# A nanobody against a winged helix-turn-helix regulator

The starting design is a 116-residue nanobody (VHH) that sits across strands, loops and a helix of its target, a winged helix-turn-helix transcriptional regulator from Actinomycetes. Every structure and every effect on binding described here comes from computation, not from experiment.

Target sequence: MRVWQCEHVHPAAPSTYDDAAELLKALAHPLRLLLIHELADGPRCVHELVTTSGAAQPLVSQHLKVLRGARVVTSRRRAREVVYALADEHVIHIAADAVRHSQEEHP

Starting design: EVKLVESGGGLVQPGGSLRLSCAASGSNSNLEIMGWYRQTPGKQRDLVADILSTGDPDYGDSVKGRFTISRDNTKNTVYLQMNSLKPEDTAVYYCYGVGIFLKDYWGQGTQVTVSS

In silico complex, binder last:
Amino acid sequence: MRVWQCEHVHPAAPSTYDDAAELLKALAHPLRLLLIHELADGPRCVHELVTTSGAAQPLVSQHLKVLRGARVVTSRRRAREVVYALADEHVIHIAADAVRHSQEEHP
Amino acid sequence: EVKLVESGGGLVQPGGSLRLSCAASGSNSNLEIMGWYRQTPGKQRDLVADILSTGDPDYGDSVKGRFTISRDNTKNTVYLQMNSLKPEDTAVYYCYGVGIFLKDYWGQGTQVTVSS
């Protein structure tokens, strides 16, 4: 029984939740959710994402860097441009469900 | 699994033309990007051209204006029309495809030789 001792170190959360939390933190921005939505239909160049999001290119690029650092997106160089894509289908479902949930009426 | 099959390579004189074809087959053969890389001995593979499923092409500087890439999404096939060929275009040409999550698929390559 460990409940009565101040020197007890509480068990750290399992490392599997650390990675999931970092993923969710990377999704926690309206523009990043929009970019994920735009990428759900396939790879897009930065200029395409600028056009569809309506955000300035430096801001789009900044958020793509956040998503790439969290491994939510990957990138590939074409001859003159870089294309971005989602890393897998799981992020599509997570982001879509978060948006859908937020738009539901809650008792 | 996606399989890519190239055709159309061969020997041609300088100034001549060739048309390469590459058909994708198998599960998930609807590729978002299709295109061509080429490699000469001792060098890295260089992007020649690619084309998005939307029909948006992109070209390497050394081939722009001479090569035309196109695709037929109903046949999952990409084409490379190579005009005004030069000896410098001699290489093994690899078809490649890229899925929605940027997974790469490669053909076995076809030799193109531009020589008298």

Numbering is sequential along each chain and follows no antibody scheme. Residues belong to the binder unless marked as the target's.

CDR2 gathers around target R78, which forms salt bridges with D50 and D56. In CDR3, Y96, V98 and D104 meet target R76, L102 lies across the neighbouring strands, and F101 rests where a strand leads into a helix. E32 in CDR1 and I100 in CDR3 touch the loop carrying target G42 and P43.

Each candidate is made from the running best, initially the starting design, and compared with it. Mutations carry forward only where stated.

## The CDR3 tip and the surroundings of target R78

Candidate 1 combines D50E and F101M. D50 pairs with target R78, while the F101 ring lies against target L86, A87, D88, E89 and I92. Predicted binding moves sharply downward. The complex cannot be modelled with confidence, so there are no new contacts to read, and this pair alone does not show what each mutation costs.

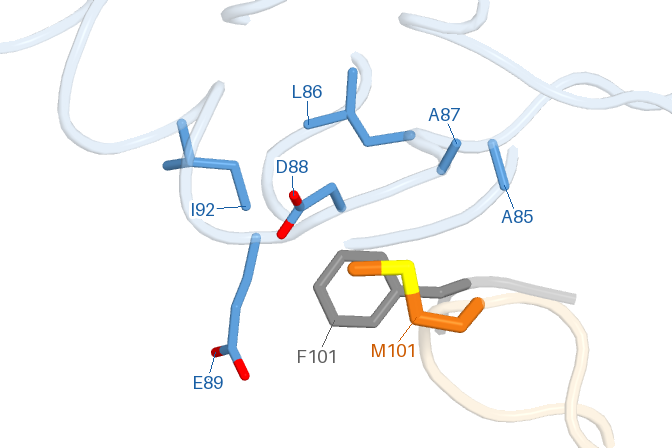
F101M beside target L86 to E89 and I92, with the old side chain in gray, the new one in orange and target residues in blue. These views use one predicted model apiece and draw its polar contacts as dashes; the discussion ignores those that don't recur across predictions.

Candidate 2 carries Y59W and F101Y. Y59, in CDR2, only grazes target A79, and F101 covers the patch around target A87. The likely effect is that binding gets neither stronger nor weaker. W59 stays peripheral, while Y101 gives up target I92 and gains a hydrogen bond to the backbone of target E89. Keeping an aromatic ring probably preserves most of the fit.

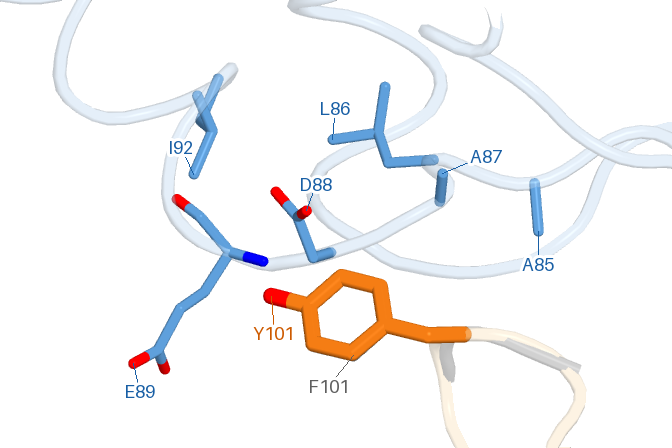
F101Y with target A85 to E89 and I92.

Candidate 3 makes Y96H and L102A. Y96 leans on target R76, and L102 nestles among target P43, T74, S75, R76 and A85. Modelled with the target, this variant is seemingly a weaker binder. No reliable placement emerges. Alanine may be too short to fill the leucine's space, though the histidine could also contribute.

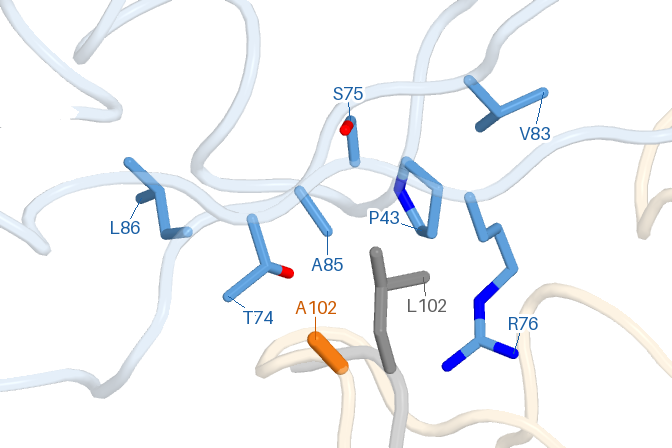
L102A among target P43, T74, S75, R76 and A85.

Candidate 4 pairs D58G with L102Y. D58, in CDR2, touches target R78 and A79 and hydrogen-bonds to the backbone of target A79 and R80; L102 sits against the strands. Following these mutations, predicted binding is greatly reduced. The binder's position becomes uncertain. Glycine removes a side chain and tyrosine may crowd the leucine's site, so either could be responsible.

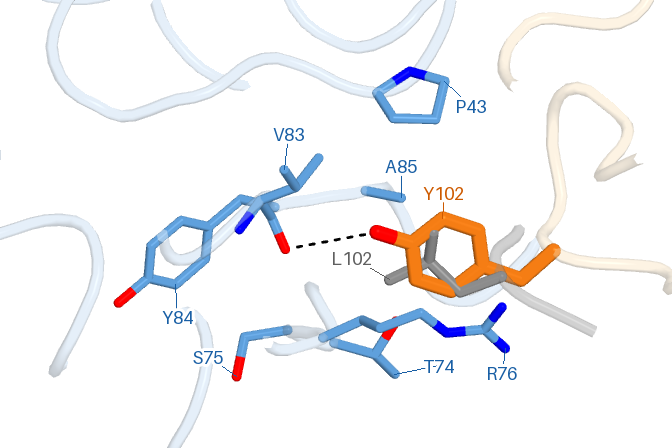
L102Y with target P43, T74 to R76 and V83 to A85.

Candidate 5 is D50E alone, lengthening the CDR2 aspartate that forms a salt bridge with target R78. With it, the binder is expected to bind far less tightly. No dependable complex is found. Since the charge is unchanged, the likely problem is geometry, with an extra methylene displacing the carboxylate. This mutation could account for candidate 1 by itself, which leaves the effect of F101M unknown.

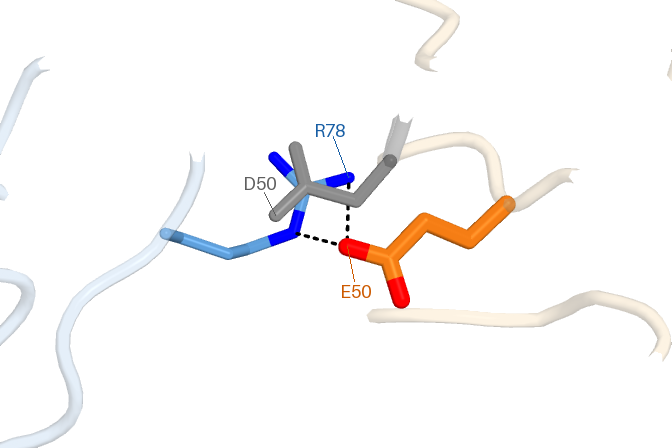
D50E next to target R78.

Candidate 6 makes the same extension at another aspartate, D58E. D58 contacts target R78 to R80 and lies near the like charge of target E81. Predicted binding shows no clear shift in either direction. E58 keeps the backbone hydrogen bonds and adds a salt bridge to target R78, but remains near target E81, while L47 and D50 lose their close packing with that arginine. The gains and losses plausibly cancel.

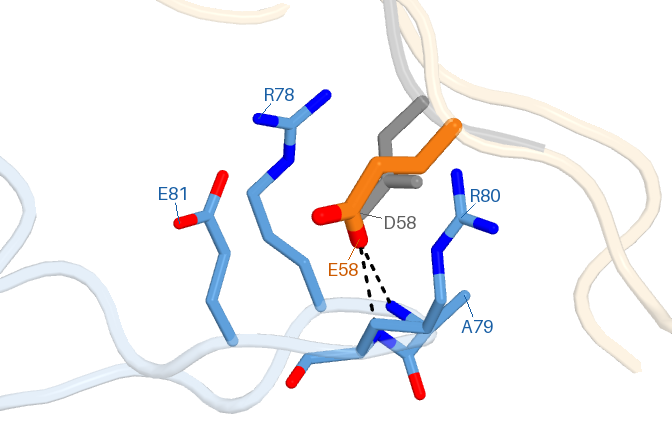
D58E alongside target R78, A79, R80 and E81.

Candidate 7 introduces L52E, replacing a CDR2 leucine that rests against target R78. The likely effect is that binding gets much weaker. The model offers no trustworthy arrangement. An acid beside an arginine can look attractive, but D50 and D56 already pair with this one. Another carboxylate may repel them while removing a useful nonpolar surface.

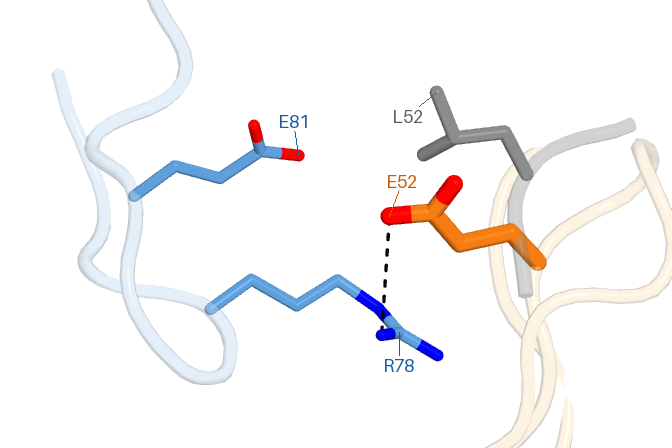
L52E near target R78 and E81.

Candidate 8 combines Y59R and G99H. Y59 brushes target A79, and G99, in CDR3, scarcely reaches target P43. In the model, this variant appears to be a far weaker binder. It has no well-defined placement, and the slight original contacts do not explain the loss. CDR3 may need glycine's small size or flexibility, but the arginine is not ruled out.

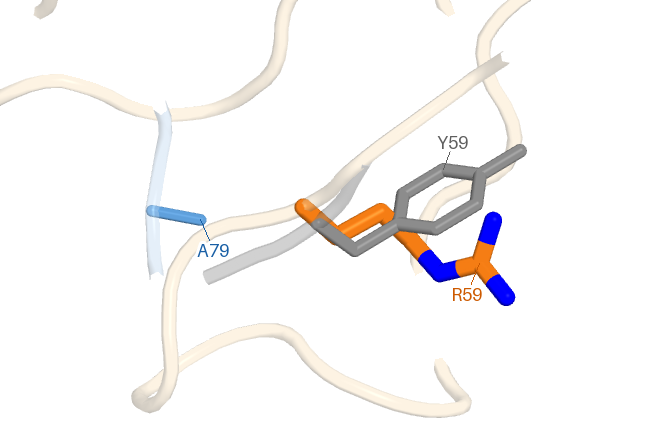
Y59R beside target A79.

## Around target R76 and the A40 to P43 segment

Candidate 9 makes I100K in CDR3, where the isoleucine lies against target G42. Following this mutation, predicted binding is enhanced, and the candidate becomes the running best. K100 trades that contact for a hydrogen bond to the backbone of target A40. That residue ends a helix, where carbonyl groups often lack partners, so a long side chain with a positive tip probably suits the spot.

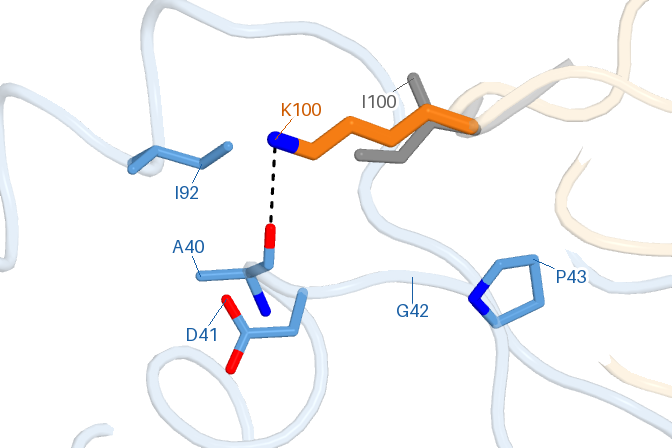
I100K with target A40 to P43 and I92.

Candidate 10 carries Y96E and D104E. Y96 lies against target R76, and D104 forms a salt bridge with it. With both mutations, the binder is expected to bind more tightly, and they join K100 in the running best. E96 and E104 each form a salt bridge to the arginine, and L52 gains contact with target V83. A second acidic partner is a plausible reason, although neither mutation is tested alone.

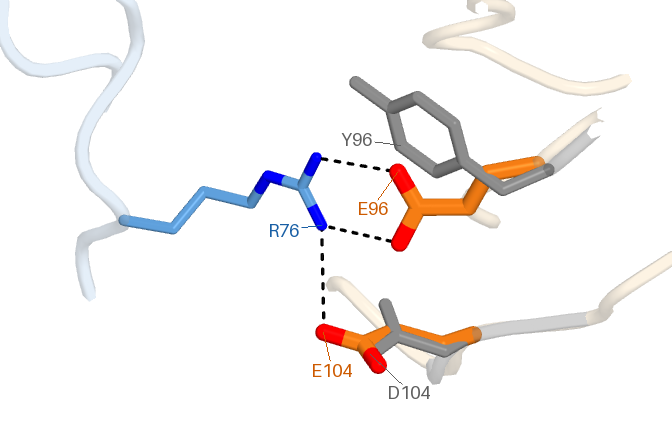
Y96E and D104E around target R76.

Candidate 11 is I33Y, at a CDR1 residue that touches target P43 in the running best. The predicted direction for binding is downward. Y33 lies against target R76 and hydrogen-bonds to it, but L47, L52 and T54 lose contacts with target R78, V83 and R44, respectively. The larger ring seems to make its new bond at the expense of the surrounding fit.

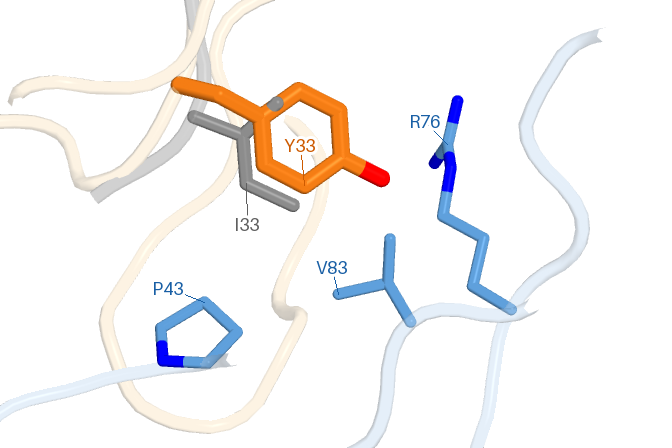
I33Y with target P43, R76 and V83.

Candidate 12 pairs E32M with K100L. E32 rests on target G42 and P43, and K100 bonds to the backbone of target A40. The likely effect is that binding gets weaker. M32 keeps the same neighbours, whereas L100 loses the hydrogen bond and settles on target G42, as isoleucine did. This fits a preference for lysine, though some CDR2 contacts also disappear and methionine may share the blame.

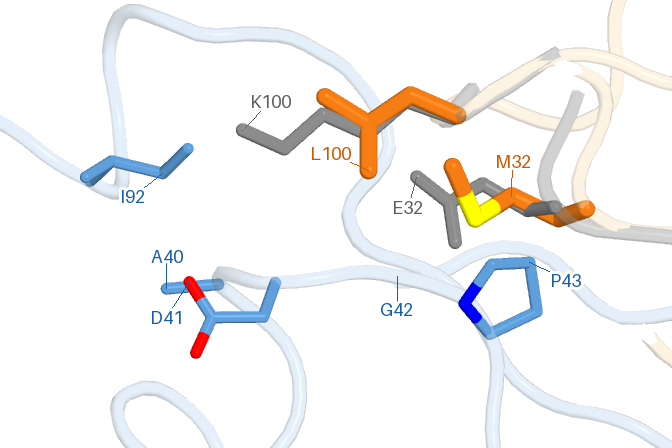
K100L and E32M near target A40 to P43.

## Across the three CDRs

Candidate 13 combines D56S and F101D. D56 makes a salt bridge and a backbone hydrogen bond with target R78 and sits close to the acidic target E48. F101 covers target L86 to E89 and I92. As modelled, the variant is seemingly a much weaker binder. S56 retains only the backbone bond, D101 finds no lasting contact, and K100 lets go of target A40. A small acid probably suits the ring's site poorly, especially beside target D88 and E89, though its effect is not isolated.

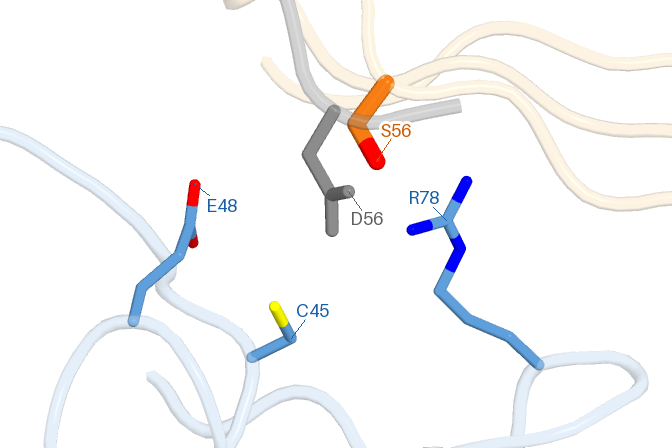
D56S with target C45, E48 and R78.

Candidate 14 makes V98Y, at a CDR3 valine that now only skims target R76. Following the mutation, computed binding is essentially unaltered. Y98 leans on the arginine and hydrogen-bonds to it, but L102 loses its own contact there and L52 leaves target V83. The tyrosine appears to exchange contacts without a net gain.

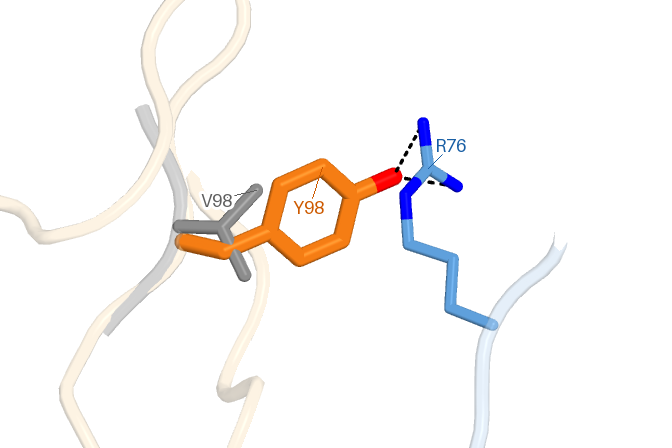
V98Y next to target R76.

Candidate 15 carries E96P and F101V. E96 forms a salt bridge with target R76, and F101 spans its patch from target L86 to I92. With these mutations, the binder is expected to bind much less tightly. P96 makes no persistent contact, and V101 hardly reaches target L86, A87 and D88. Two anchors are lost together, which likely explains the drop; proline may also distort the base of CDR3.

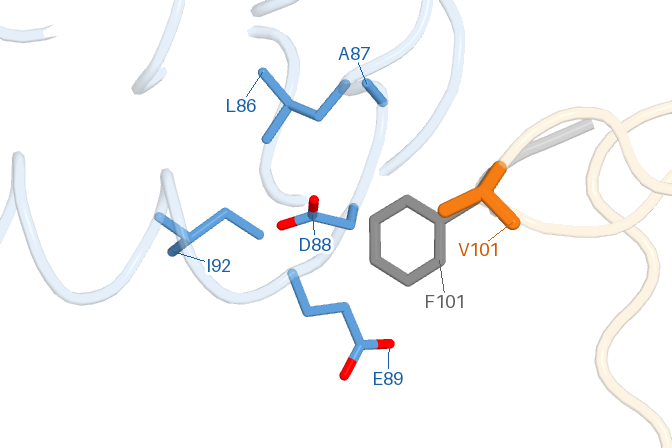
F101V facing target L86 to E89 and I92.

Candidate 16 is I51V, trimming a CDR2 residue that has only a glancing contact with target R78. Predicted binding stays about level. V51 touches the arginine just as lightly, so the missing methyl group probably plays little part in the interface.

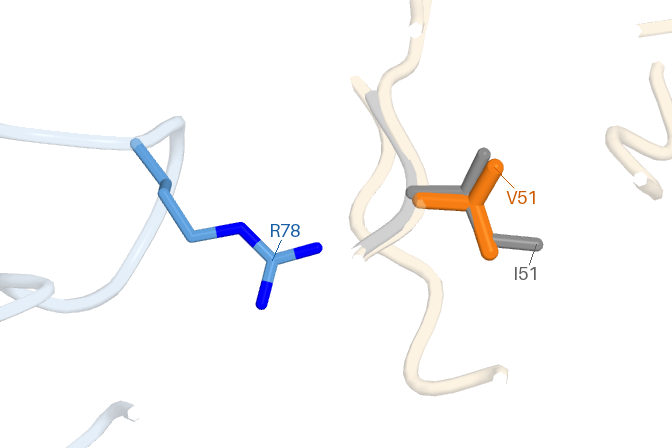
I51V near target R78.

Candidate 17 combines E32Y and D56N. E32 lies on target G42 and P43, while D56 pairs with target R78 close to the like charge of target E48. The likely effect is that binding gets much stronger, and both mutations enter the running best. Y32 fits against target P43, R44, E48 and V83, and hydrogen-bonds to target E48 and the backbone of target C45. N56 loses the salt bridge but keeps the backbone hydrogen bond with target R78, and no longer sets a negative charge beside target E48. Both the ring's broad contact and relief of repulsion may help, and their shares cannot be separated.

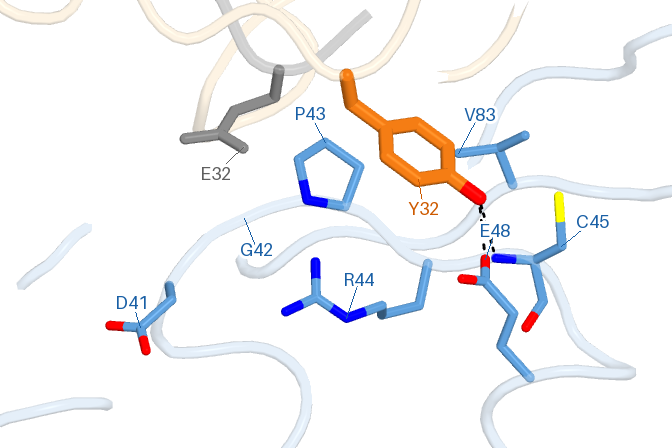
E32Y among target P43, R44, C45, E48 and V83.

Candidate 18 makes F101Y and L102V. F101 covers target L86 to E89 and I92, and L102 touches target P43, T74 to R76 and A85. The modelled variant looks like a far weaker binder. Y101 loses target A87 and I92, V102 reaches only target A85, and Y32 loses its hold on target R44, C45 and V83. Since F101Y is tolerated in candidate 2, the shorter valine is the likelier cause, although the background differs.

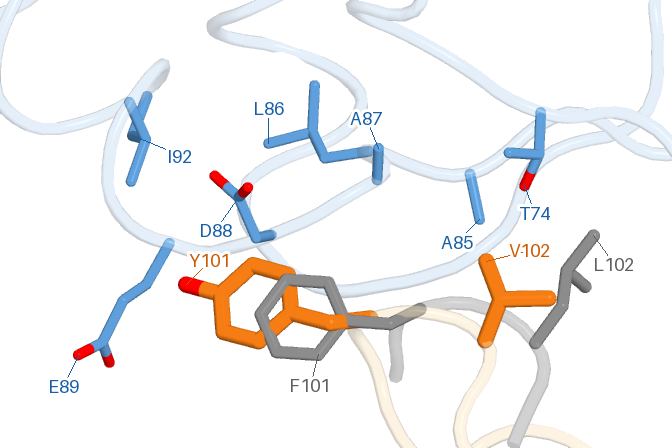
F101Y and L102V with target T74, A85 to E89 and I92.

Candidate 19 pairs Y32R with L102I. Y32 lies between target P43 and V83 and bonds to target C45 and E48, while L102 fills its site on the strands. Following these mutations, predicted binding is sharply reduced. R32 shifts to target D41, G42 and P43, bonding to the backbone of target D41. I102 keeps only target R76 and A85, and K100 loses its hydrogen bond. Removing the ring and moving the branch of residue 102 closer to the backbone could each spoil the fit.

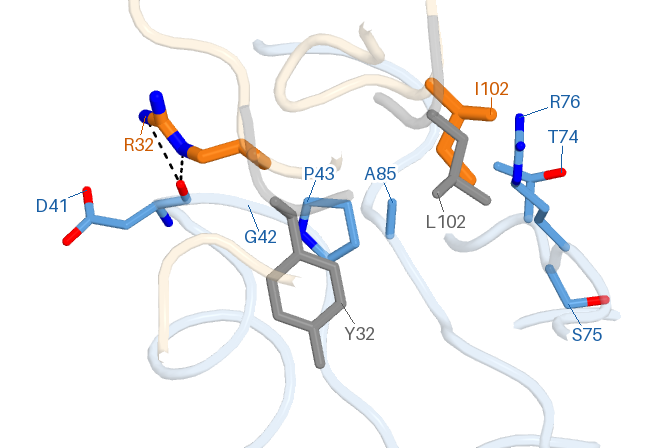
L102I and Y32R with target D41 to P43, T74 to R76 and A85.

## The whole interface

The best design overall is candidate 17, which is predicted to bind far more strongly than the starting design and has a confidently modelled interface. It carries E32Y, D56N, Y96E, I100K and D104E.

Final design: EVKLVESGGGLVQPGGSLRLSCAASGSNSNLYIMGWYRQTPGKQRDLVADILSTGNPDYGDSVKGRFTISRDNTKNTVYLQMNSLKPEDTAVYYCEGVGKFLKEYWGQGTQVTVSS

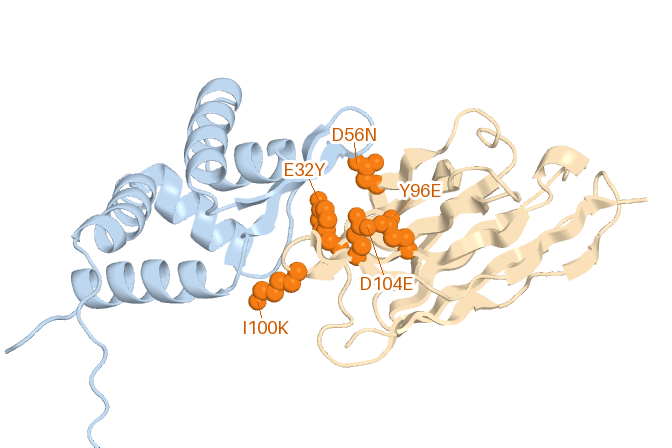
The whole final complex, with the target in pale blue, the binder in pale orange and the side chains that differ from the start as orange spheres.

The predictions favor well-placed acids around two target arginines. Target R76 is best served by glutamates at binder positions 96 and 104, tested as a pair. Target R78 favors the short aspartate at 50 and a nonpolar leucine at 52, and glutamate at either position is heavily penalized. Position 58 accepts either acid.

Along the target segment from A40 to E48, the predictions favor lysine at binder position 100 to reach the backbone, and tyrosine at 32 together with neutral asparagine at 56. At the CDR3 tip, they favor an aromatic ring at 101 for the patch around target A87, and leucine at 102 against the strands. Every replacement of L102 fares worse, as does every nonaromatic replacement of F101, though each comes with a second mutation.

The predictions therefore argue against shrinking or reshaping that tip, adding negative charge at 52 or 101, and putting a bulky ring at 33. They favor a new hydrogen bond or salt bridge when it adds more than it displaces from the surrounding interface.